# Editing an antibody Fv against an archaeal PepSY domain protein

The target, a PepSY domain-containing protein from Archaea: MSNISNNSAQKIALEYLRKRKNTEKAEVSMVENKNGVWVIRGTCPIDLEGHPWAEKFEVVIDQKGKIISSDFSLL

The starting Fv: VH: EVQLVESGGGVVQPGGSLRLSCVASGFIFTLANLNWVRQAPGKGLEWVAFVLIPFNFKYYAESVRGRFTISRDDSKNTVFLQMDSLRPEDTAIYYCAKMEAVKRRGRFSFFLAHWGQGTLVTVSS VL: QSALTQPASVSGSPGQSITISCTGTTSDVGNFDTPSWYQQHPGKAPKAIIFDVSQRMSGISNRFSGSKFGNTASLTISGLQAEDEADYYCAAPGKKGDFLFGGGTKVTVL

Backbone model:
């Protein structure tokens, strides 16, 4: 069984955010492997009814590249 | 404690330039939305500009667009307002303010939660 | 620039309740669902007192209450006290990503 790399986990997270948040501009600030699970954190821009803002994100990815969870919070 | 401290005000002639500083503490600077709001003597509040530090989004009021520029020094937790081509109507106390956003019941609220004490700019012949 | 309309002044006696209106009637107002209110004593910086129509900032007396009906927000000060004498501004986001203040209301305590 091949486990995904740090770089692959980031690419999976960014592609997920592109689809989910309709943004190409998400920025990863932390990549951590916790017991075989990738935790990807960063920021992404968001448009709040014409008002530019940002969210923090956390995307959790298993060793096979499946997204386990995602969470978003306003700055 | 969120704190915002403005400086750099003074007296300048019409057509002159001035740079204001806002030094911030008590929050993560690189994740903030910082604003300039001004108040002419005896008048009300007028929003001037903001910078959303993440992604460096900047927006300016029509009255100052093309003349005022926001910049920052993240290592010093400082936002600047460069004011060029100053006019007598730019005379005001300039406040730095931090905008917050909250989501409640499926809607968003924006408000200037924290304010500095202001710095006075006088543009006078 | 007065996209939000407030009365210029409101006065009341100690112990009375007073209400300040704020009406968002122009096309420049982007979102008047969640107005905020600011208090400014003479010679002092403004401070936020209410956000999201009615939510008080920490440390703000429950004598201050906010409400909204249609395009009109209201700030009510009950049990009026001398220290409530100040200028009050409402605000809301504009359509172009800007932020709009009302013209301000001077409250006088007789």
């Amino acid at each position: 069984m091949s486990n995904i790399s740090n770089n692959s986990a980031q690419k999976i997270a960014l592609e997920y955010l592109r689809k989910r948040k309709n943004t190409e501009k998400a920025e990863v600030s932390m990549v951590e492997n916790k017991n075989g699970v990738w935790v990807i954190r960063g920021t992404c821009p968001i448009d709040l009814e014409g008002h530019p803002w940002a969210e923090k994100f956390e995307v959790v990815i298993d060793q096979k590249g499946k997204i386990i969870s995602s969470d978003f919070s306003l700055l | 404690e969120v704190q915002l401290v403005e400086s750099g005000g003074g007296v300048v002639q019409p057509g002159g330039s001035l740079r204001l500083s806002c030094v911030a503490s008590g929050f993560i600077f690189t994740l903030a939305n910082l604003n300039w709001v001004r108040q002419a003597p005896g008048k009300g509040l007028e929003w001037v500009a903001f910078v959303l530090i993440p992604f460096n989004f900047k927006y300016y009021a029509e009255s100052v667009r093309g003349r005022f520029t926001i910049s920052r020094d993240d290592s010093k937790n400082t936002v600047f307002l460069q004011m060029d081509s100053l006019r007598p109507e730019d005379t005001a106390i300039y406040y730095c303010a931090k905008m917050e956003a909250v989501k409640r019941r499926g809607r968003f609220s924006f408000f200037l939660a924290h304010w500095g004490q202001g710095t006075l700019v006088t543009v006078s012949s | 620039q007065s996209a939000l309309t407030q009365p210029a002044s409101v006065s009341g006696s100690p112990g009375q309740s007073i209400t300040i209106s704020c009406t968002g009637t122009t096309s420049d107002v982007g979102n008047f669902d969640t107005p905020s209110w600011y208090q400014q004593h003479p010679g002092k910086a403004p401070k936020a007192i209410i956000f999201d129509v009615s939510q008080r900032m920490s440390g703000i007396s429950n004598r201050f209450s906010g409400s909204k009906f249609g395009n009109t927000a209201s700030l009510t000060i009950s049990g009026l006290q001398a220290e409530d004498e100040a200028d009050y501004y409402c605000a809301a986001p504009g359509k172009k990503g800007d932020f709009l203040f009302g013209g301000g209301t001077k409250v006088t305590v007789l």

The site was largely a strand surface, running from T43, C44 and P45 through L48 to H51, P52, W53 and A54, flanked by E27, L74 and the loop residues E49 and L75. The heavy chain covered it mostly with aromatic and aliphatic side chains, while the light chain offered a hydrogen bond from L:N31 to E49.

Binder residues carry H: or L: and are numbered sequentially along each chain; target residues have no prefix. All structures and binding effects here were computed, not measured at the bench.

## H:F55D and H:F110W

In CDR-H2, H:F55 lay across E27, T43, C44, P45 and A54; in CDR-H3, H:F110 sat against L48, H51 and W53. With H:F55D and H:F110W made, the binder was predicted to bind worse, and the starting design stayed. The mutant could not be placed reliably. Aspartate probably covered that broad patch poorly and put a negative charge near E27, though the larger indole may also have been at fault.

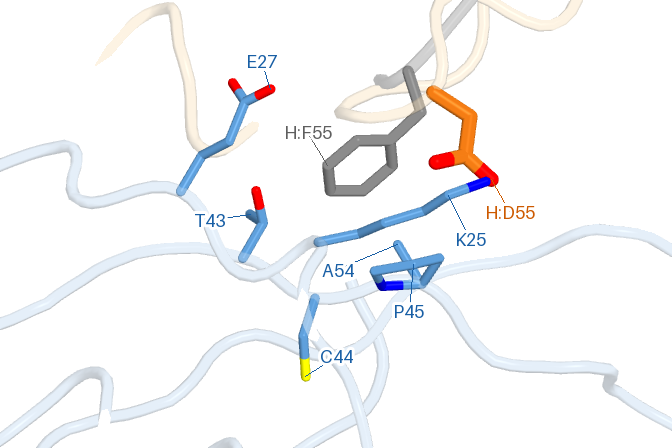
H:F55D near E27, T43, C44, P45 and A54, with the old side chain gray, the new one orange and target residues blue. Dashes in these pictures mark polar contacts in a single prediction; some don't hold up in repeat predictions, and the text doesn't count them.

## L:G97V and L:F99L

Both positions lay in CDR-L3, where L:G97 only grazed G50, H51 and P52, and L:F99 made no lasting contact. Owing to L:G97V and L:F99L, the modelled complex strengthened, and this became the best design so far.

L:V97 rested against H51 and P52, while L:L99 stayed clear of the target. H:F50 moved from P52 to H51 and W53, and E49 exchanged its hydrogen bond with L:N31 for one with the H:F108 backbone. Valine plausibly filled space that glycine had left empty, although the leucine may have helped indirectly.

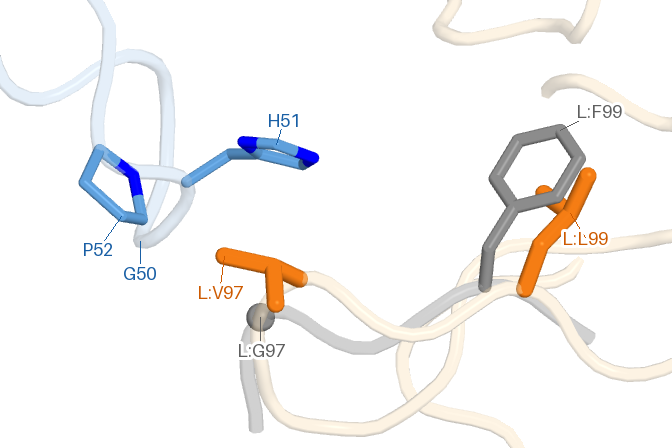
L:G97V and L:F99L, shown with G50, H51 and P52.

## H:N33Q and H:F108R

H:N33 in CDR-H1 touched W53. H:F108 in CDR-H3 lay against L48, E49 and L74, its backbone bonded to E49. Benchmarked against the best design so far, the H:N33Q, H:F108R mutant ranked lower for predicted binding and was dropped.

H:Q33 kept W53 and added a hydrogen bond to H51. H:R108 reached L48 and E49 but formed no salt bridge, and lost L74 and the backbone bond. H:F50 slid from W53 back to P52, and H:F55 left A54. In this setting, the new polar contact apparently did not repay the lost packing.

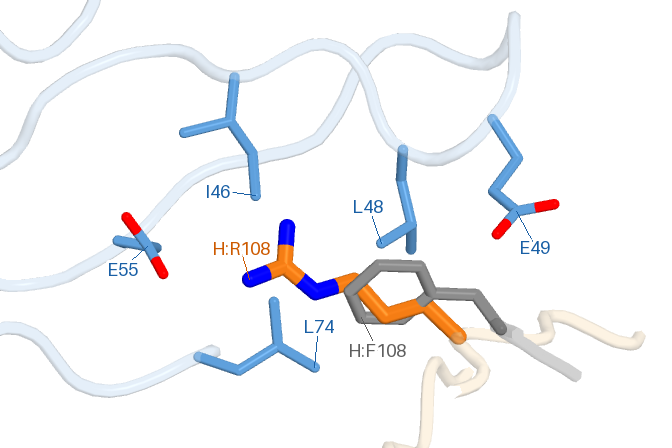
H:F108R beside I46, L48, E49, E55 and L74.

## H:M99W and H:F110Y

These CDR-H3 positions shared W53, with H:F110 also touching L48 and H51. With H:M99W and H:F110Y in place, the binder was expected to bind far worse, so neither was kept. No dependable pose emerged. Both edits added bulk around the same tryptophan, making crowding a reasonable guess.

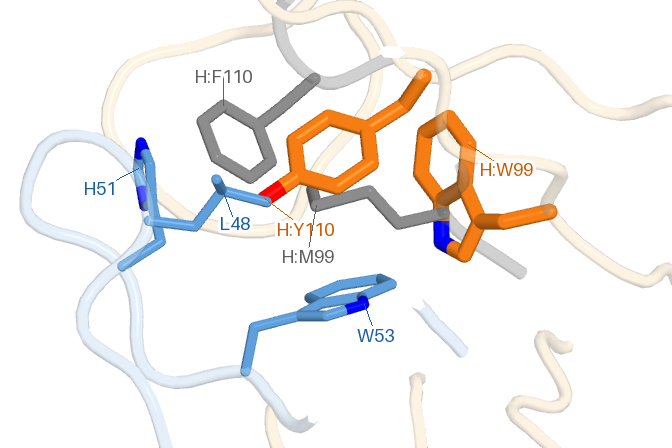
H:F110Y and H:M99W around L48, H51 and W53.

## H:N33R and H:L52Q

H:N33 and H:L52 met W53 from CDR-H1 and CDR-H2, respectively. Owing to H:N33R and H:L52Q, the predicted complex weakened greatly, and the pair was discarded. Its position on the target was uncertain. A long charged side chain and an amide in place of leucine may have spoiled the snug, largely nonpolar surroundings of the indole.

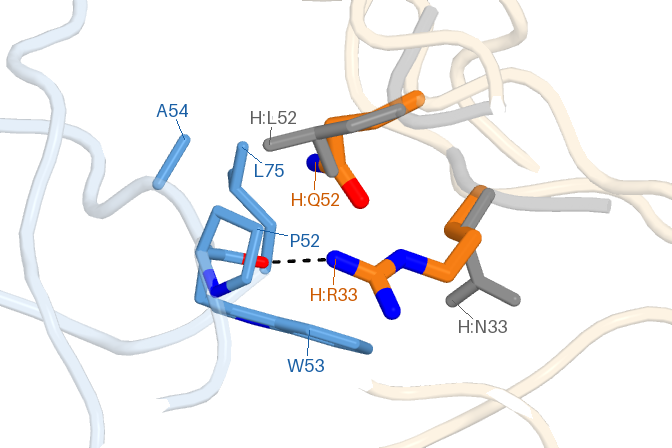
H:L52Q and H:N33R near P52, W53, A54 and L75.

## H:M99L and H:F110N

Here the methionine on W53 became leucine, and the phenylalanine spanning L48, H51 and W53 became asparagine. Set against the best design so far, the H:M99L, H:F110N mutant ranked far lower for computed binding and went no further.

H:L99 still touched W53, but H:N110 had no stable contact. H:F108 also lost its hold on E49, and H:F50 lost H51. Removing the ring at 110 looked the likelier cause, since asparagine is short and offers little surface to a tryptophan.

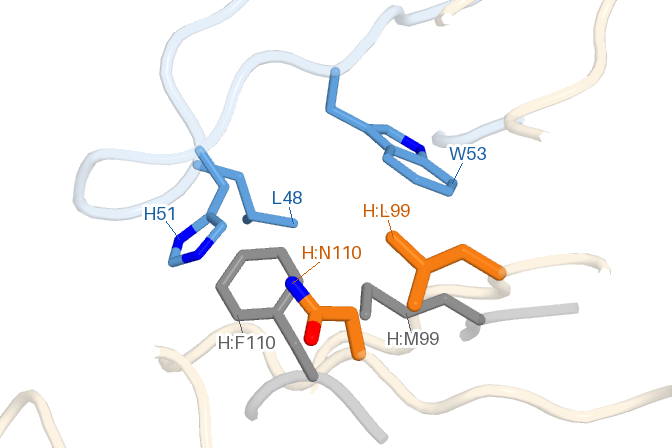
H:F110N and H:M99L with L48, H51 and W53.

## H:L52I and H:Y59L

Within CDR-H2, H:L52 leaned on W53 and H:Y59 on P52. Once H:L52I and H:Y59L were made, the binder was predicted to bind worse, and both were left behind.

H:I52 touched P52 instead of W53, and H:L59 fell out of contact. H:F50 lost W53 too, and H:F57 lost P45. Both replacements were hydrophobic, so shape and reach probably mattered: isoleucine branches closer to the backbone than leucine, and leucine is shorter than tyrosine.

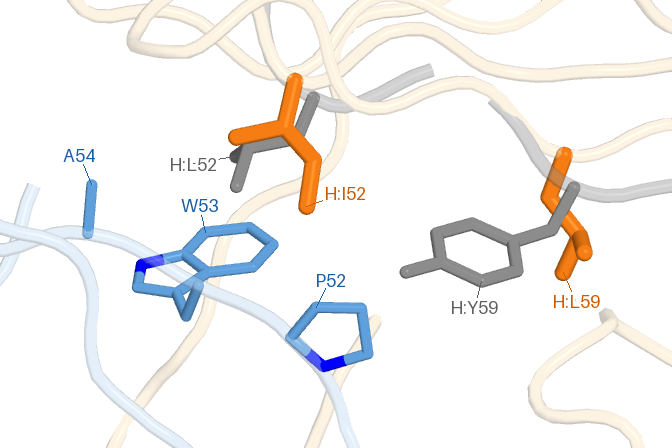
H:L52I and H:Y59L beside P52, W53 and A54.

## H:P54L and H:F57L

H:P54 just brushed A54 and L75, while H:F57 lay against P45 and P52. With H:P54L and H:F57L, the modelled complex weakened sharply, and the best design so far stood. There was no trustworthy pose to inspect. The proline may have been shaping CDR-H2, and leucine lacks the flat aromatic face that sits well on proline rings.

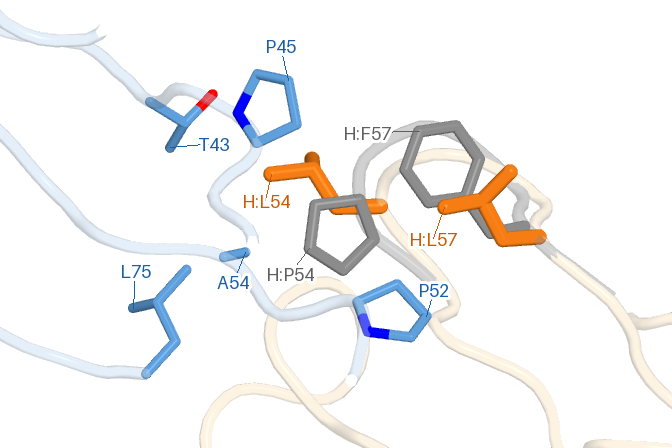
H:P54L and H:F57L near T43, P45, P52, A54 and L75.

## H:F55T and H:M99G

H:F55 covered the patch from E27 to A54, and H:M99 touched W53. Compared with the best design so far, the H:F55T, H:M99G mutant ranked far lower for predicted binding and was set aside. Its binding mode was unresolved. Shrinking both side chains presumably removed nonpolar surface in separate places, and glycine may have loosened CDR-H3.

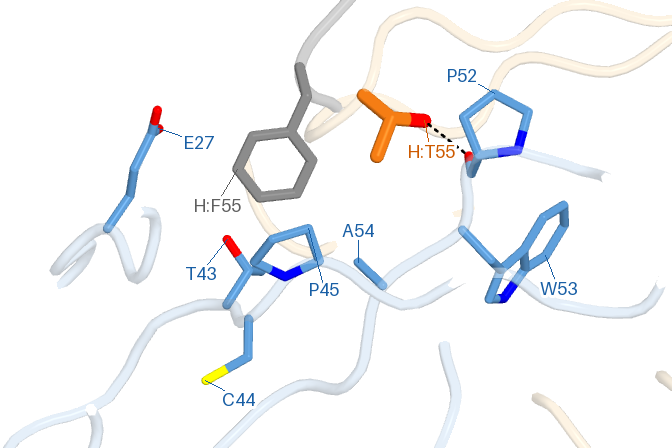
H:F55T with E27, T43, C44, P45, P52, W53 and A54.

## H:F57Y and H:Y59F

This pair effectively moved a hydroxyl between H:F57, on P45 and P52, and H:Y59, on P52. Given H:F57Y and H:Y59F, the binder was expected to bind worse, and the swap was not retained.

Both rings still met P52, but H:Y57 no longer reached P45, and H:F50 lost W53. The added hydroxyl may have displaced the ring at 57, though the contacts did not reveal what removing the other one cost.

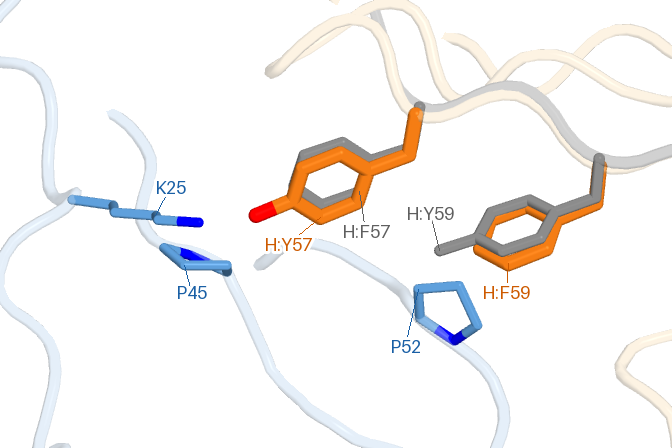
H:F57Y and H:Y59F near K25, P45 and P52.

## H:F55K and L:K96T

H:F55 again started on E27, T43, C44, P45 and A54, whereas L:K96 in CDR-L3 had no regular partner. Owing to H:F55K and L:K96T, the computed complex weakened greatly, and the edits were rejected. The mutant could not be positioned with confidence. Lysine might have paired with E27, but like aspartate and threonine it probably could not replace the ring's coverage. Each of those substitutions, however, came with a second edit.

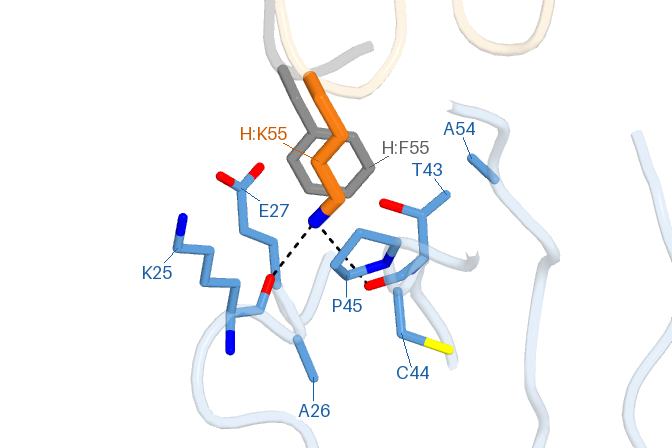
H:F55K among K25, A26, E27, T43, C44, P45 and A54.

## H:F110H and L:P93Q

H:F110 sat against L48, H51 and W53, and L:P93 in CDR-L3 made no sustained contact. Benchmarked against the best design so far, the H:F110H, L:P93Q mutant ranked higher for predicted binding and took its place.

The pose shifted. H:H110 kept W53 and hydrogen-bonded to the L75 backbone, while L:Q93 remained off the target. H:L52 gained A54, and H:P54 gained T43 and L75; H:L31 left L75, H:N33 loosened from W53, and H:F50 left H51. Histidine may have suited the spot by combining a compact ring with a hydrogen-bonding group, a combination that tryptophan and tyrosine offer only with more bulk and asparagine lacks. Replacing the proline could also have let the loops resettle.

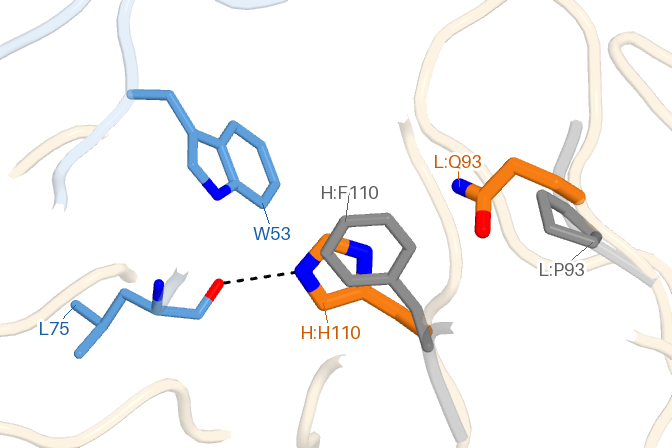
H:F110H and L:P93Q with W53 and L75, the earlier binder superimposed on the mutant's pose.

## H:L31E and H:N33D

In the shifted pose, CDR-H1 placed H:L31 against G42 and K56, with H:N33 only skimming W53 and L75. With H:L31E and H:N33D made, the binder was predicted to bind far worse, and neither was carried forward. No reliable pose was found. Although K56 offered a possible partner, shielding these carboxylates from water may have cost more than a salt bridge could return.

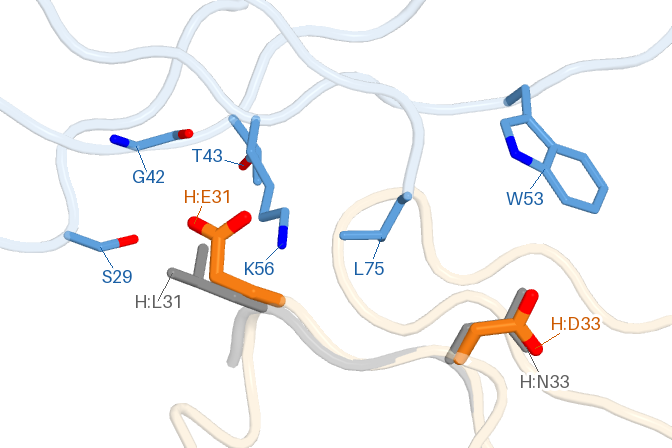
H:L31E and H:N33D near S29, G42, T43, W53, K56 and L75, the mutant superimposed on the earlier design's pose.

## H:F108R and L:V97M

H:F108 now lay against L48, E49, H51 and W53, and L:V97 against H51 and W53. Owing to H:F108R and L:V97M, the modelled complex strengthened, giving a new best design so far.

H:R108 formed a salt bridge with E49 and packed against L48 and L74. L:M97 kept H51 and W53 and extended to L48, plausibly covering ground the phenylalanine had vacated. The same arginine had appeared in a lower-ranked mutant with H:N33Q, without the salt bridge, so its value seemed to depend on the pose or the accompanying edit.

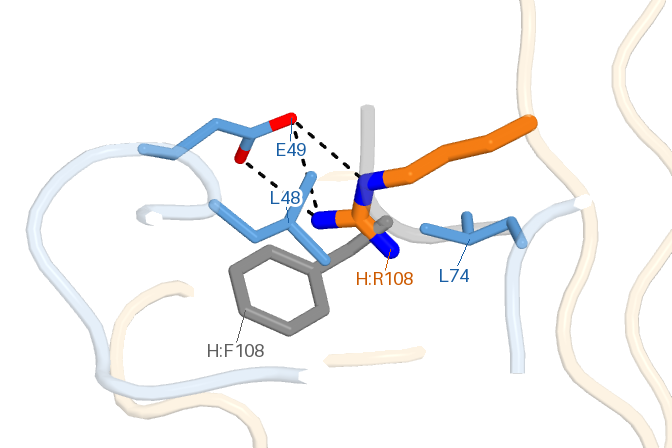
H:F108R with L48, E49 and L74, the earlier binder superimposed on the mutant's pose.

## H:T30H and H:F57G

H:T30 in CDR-H1 hydrogen-bonded to S29, and H:F57 rested on P52 and W53. Next to the best design so far, the H:T30H, H:F57G mutant ranked lower for computed binding and was dropped.

H:H30 hardly reached S29, and H:G57 had no steady contact. H:F55 gained W53 but lost E27, as though drawn toward the gap, and H:Y59 lost a hydrogen bond to the P52 backbone. The ring at 57 probably supported its neighbours as well as touching the target.

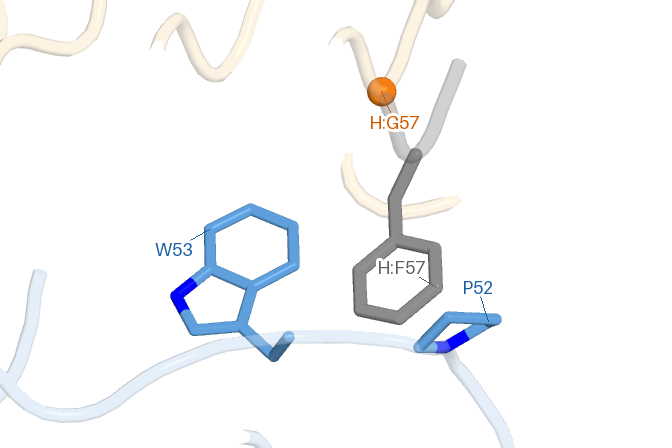
H:F57G beside P52 and W53.

## H:L31N and H:H110P

H:L31 lay against S29 and G42, while H:H110 touched W53 and L74 and bonded to the L75 backbone. With H:L31N and H:H110P introduced, the binder was expected to bind far worse, and the pair was not kept.

H:N31 hydrogen-bonded to S29 and touched T43, but H:P110 lost the target, and H:R108 lost both L48 and its salt bridge. Proline cannot donate a hydrogen bond and may have distorted CDR-H3, which would explain the losses at 108.

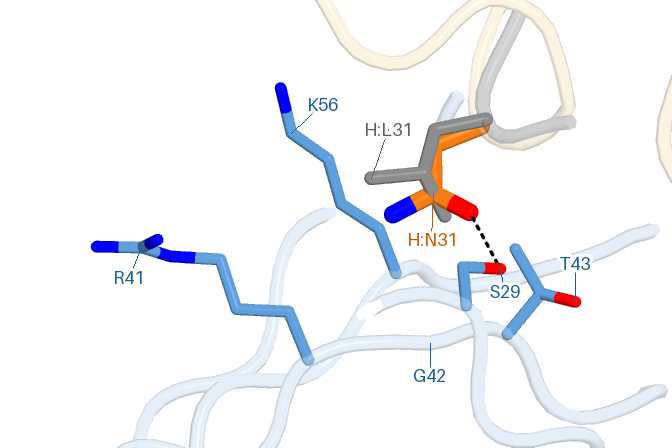
H:L31N near S29, R41, G42, T43 and K56.

## The best design overall

The best design was the one reached with H:F108R and L:V97M: VH: EVQLVESGGGVVQPGGSLRLSCVASGFIFTLANLNWVRQAPGKGLEWVAFVLIPFNFKYYAESVRGRFTISRDDSKNTVFLQMDSLRPEDTAIYYCAKMEAVKRRGRRSHFLAHWGQGTLVTVSS VL: QSALTQPASVSGSPGQSITISCTGTTSDVGNFDTPSWYQQHPGKAPKAIIFDVSQRMSGISNRFSGSKFGNTASLTISGLQAEDEADYYCAAQGKKMDLLFGGGTKVTVL

It differed from the start by H:F108R, H:F110H, L:P93Q, L:G97M and L:F99L. Its predicted binding was far better than the starting design's, and its modelled interface was moderately confident.

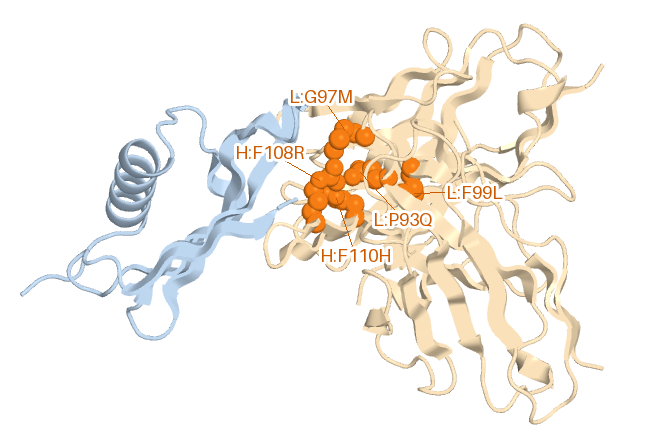
The whole final complex, with the target pale blue, the binder pale orange and side chains that differ from the start as orange spheres.

## What this target wants from a binder

The predictions favored enclosing W53 with rings and nonpolar side chains: H:F50, H:L52, H:F57, H:Y59, H:H110 and L:M97. In CDR-H2, they favored keeping phenylalanine at H:55 over the T43, C44 and P45 patch, proline at H:54, and the original aromatics beside P52. At L:97, they favored a hydrophobic side chain long enough to reach L48 and H51.

The favored polar groups had specific partners: H:R108 with E49, H:H110 with the L75 backbone, H:Y59 with the P52 backbone, and H:T30 with S29. Nearby, H:I28 and H:L31 supplied packing against M30, S29 and G42.

The predictions disfavored stripping the rings from H:55, H:57 or H:110, enlarging H:99 and H:110 together, and putting charges at H:31 or H:33. Because every mutant carried paired edits, these preferences for individual positions remain inferences.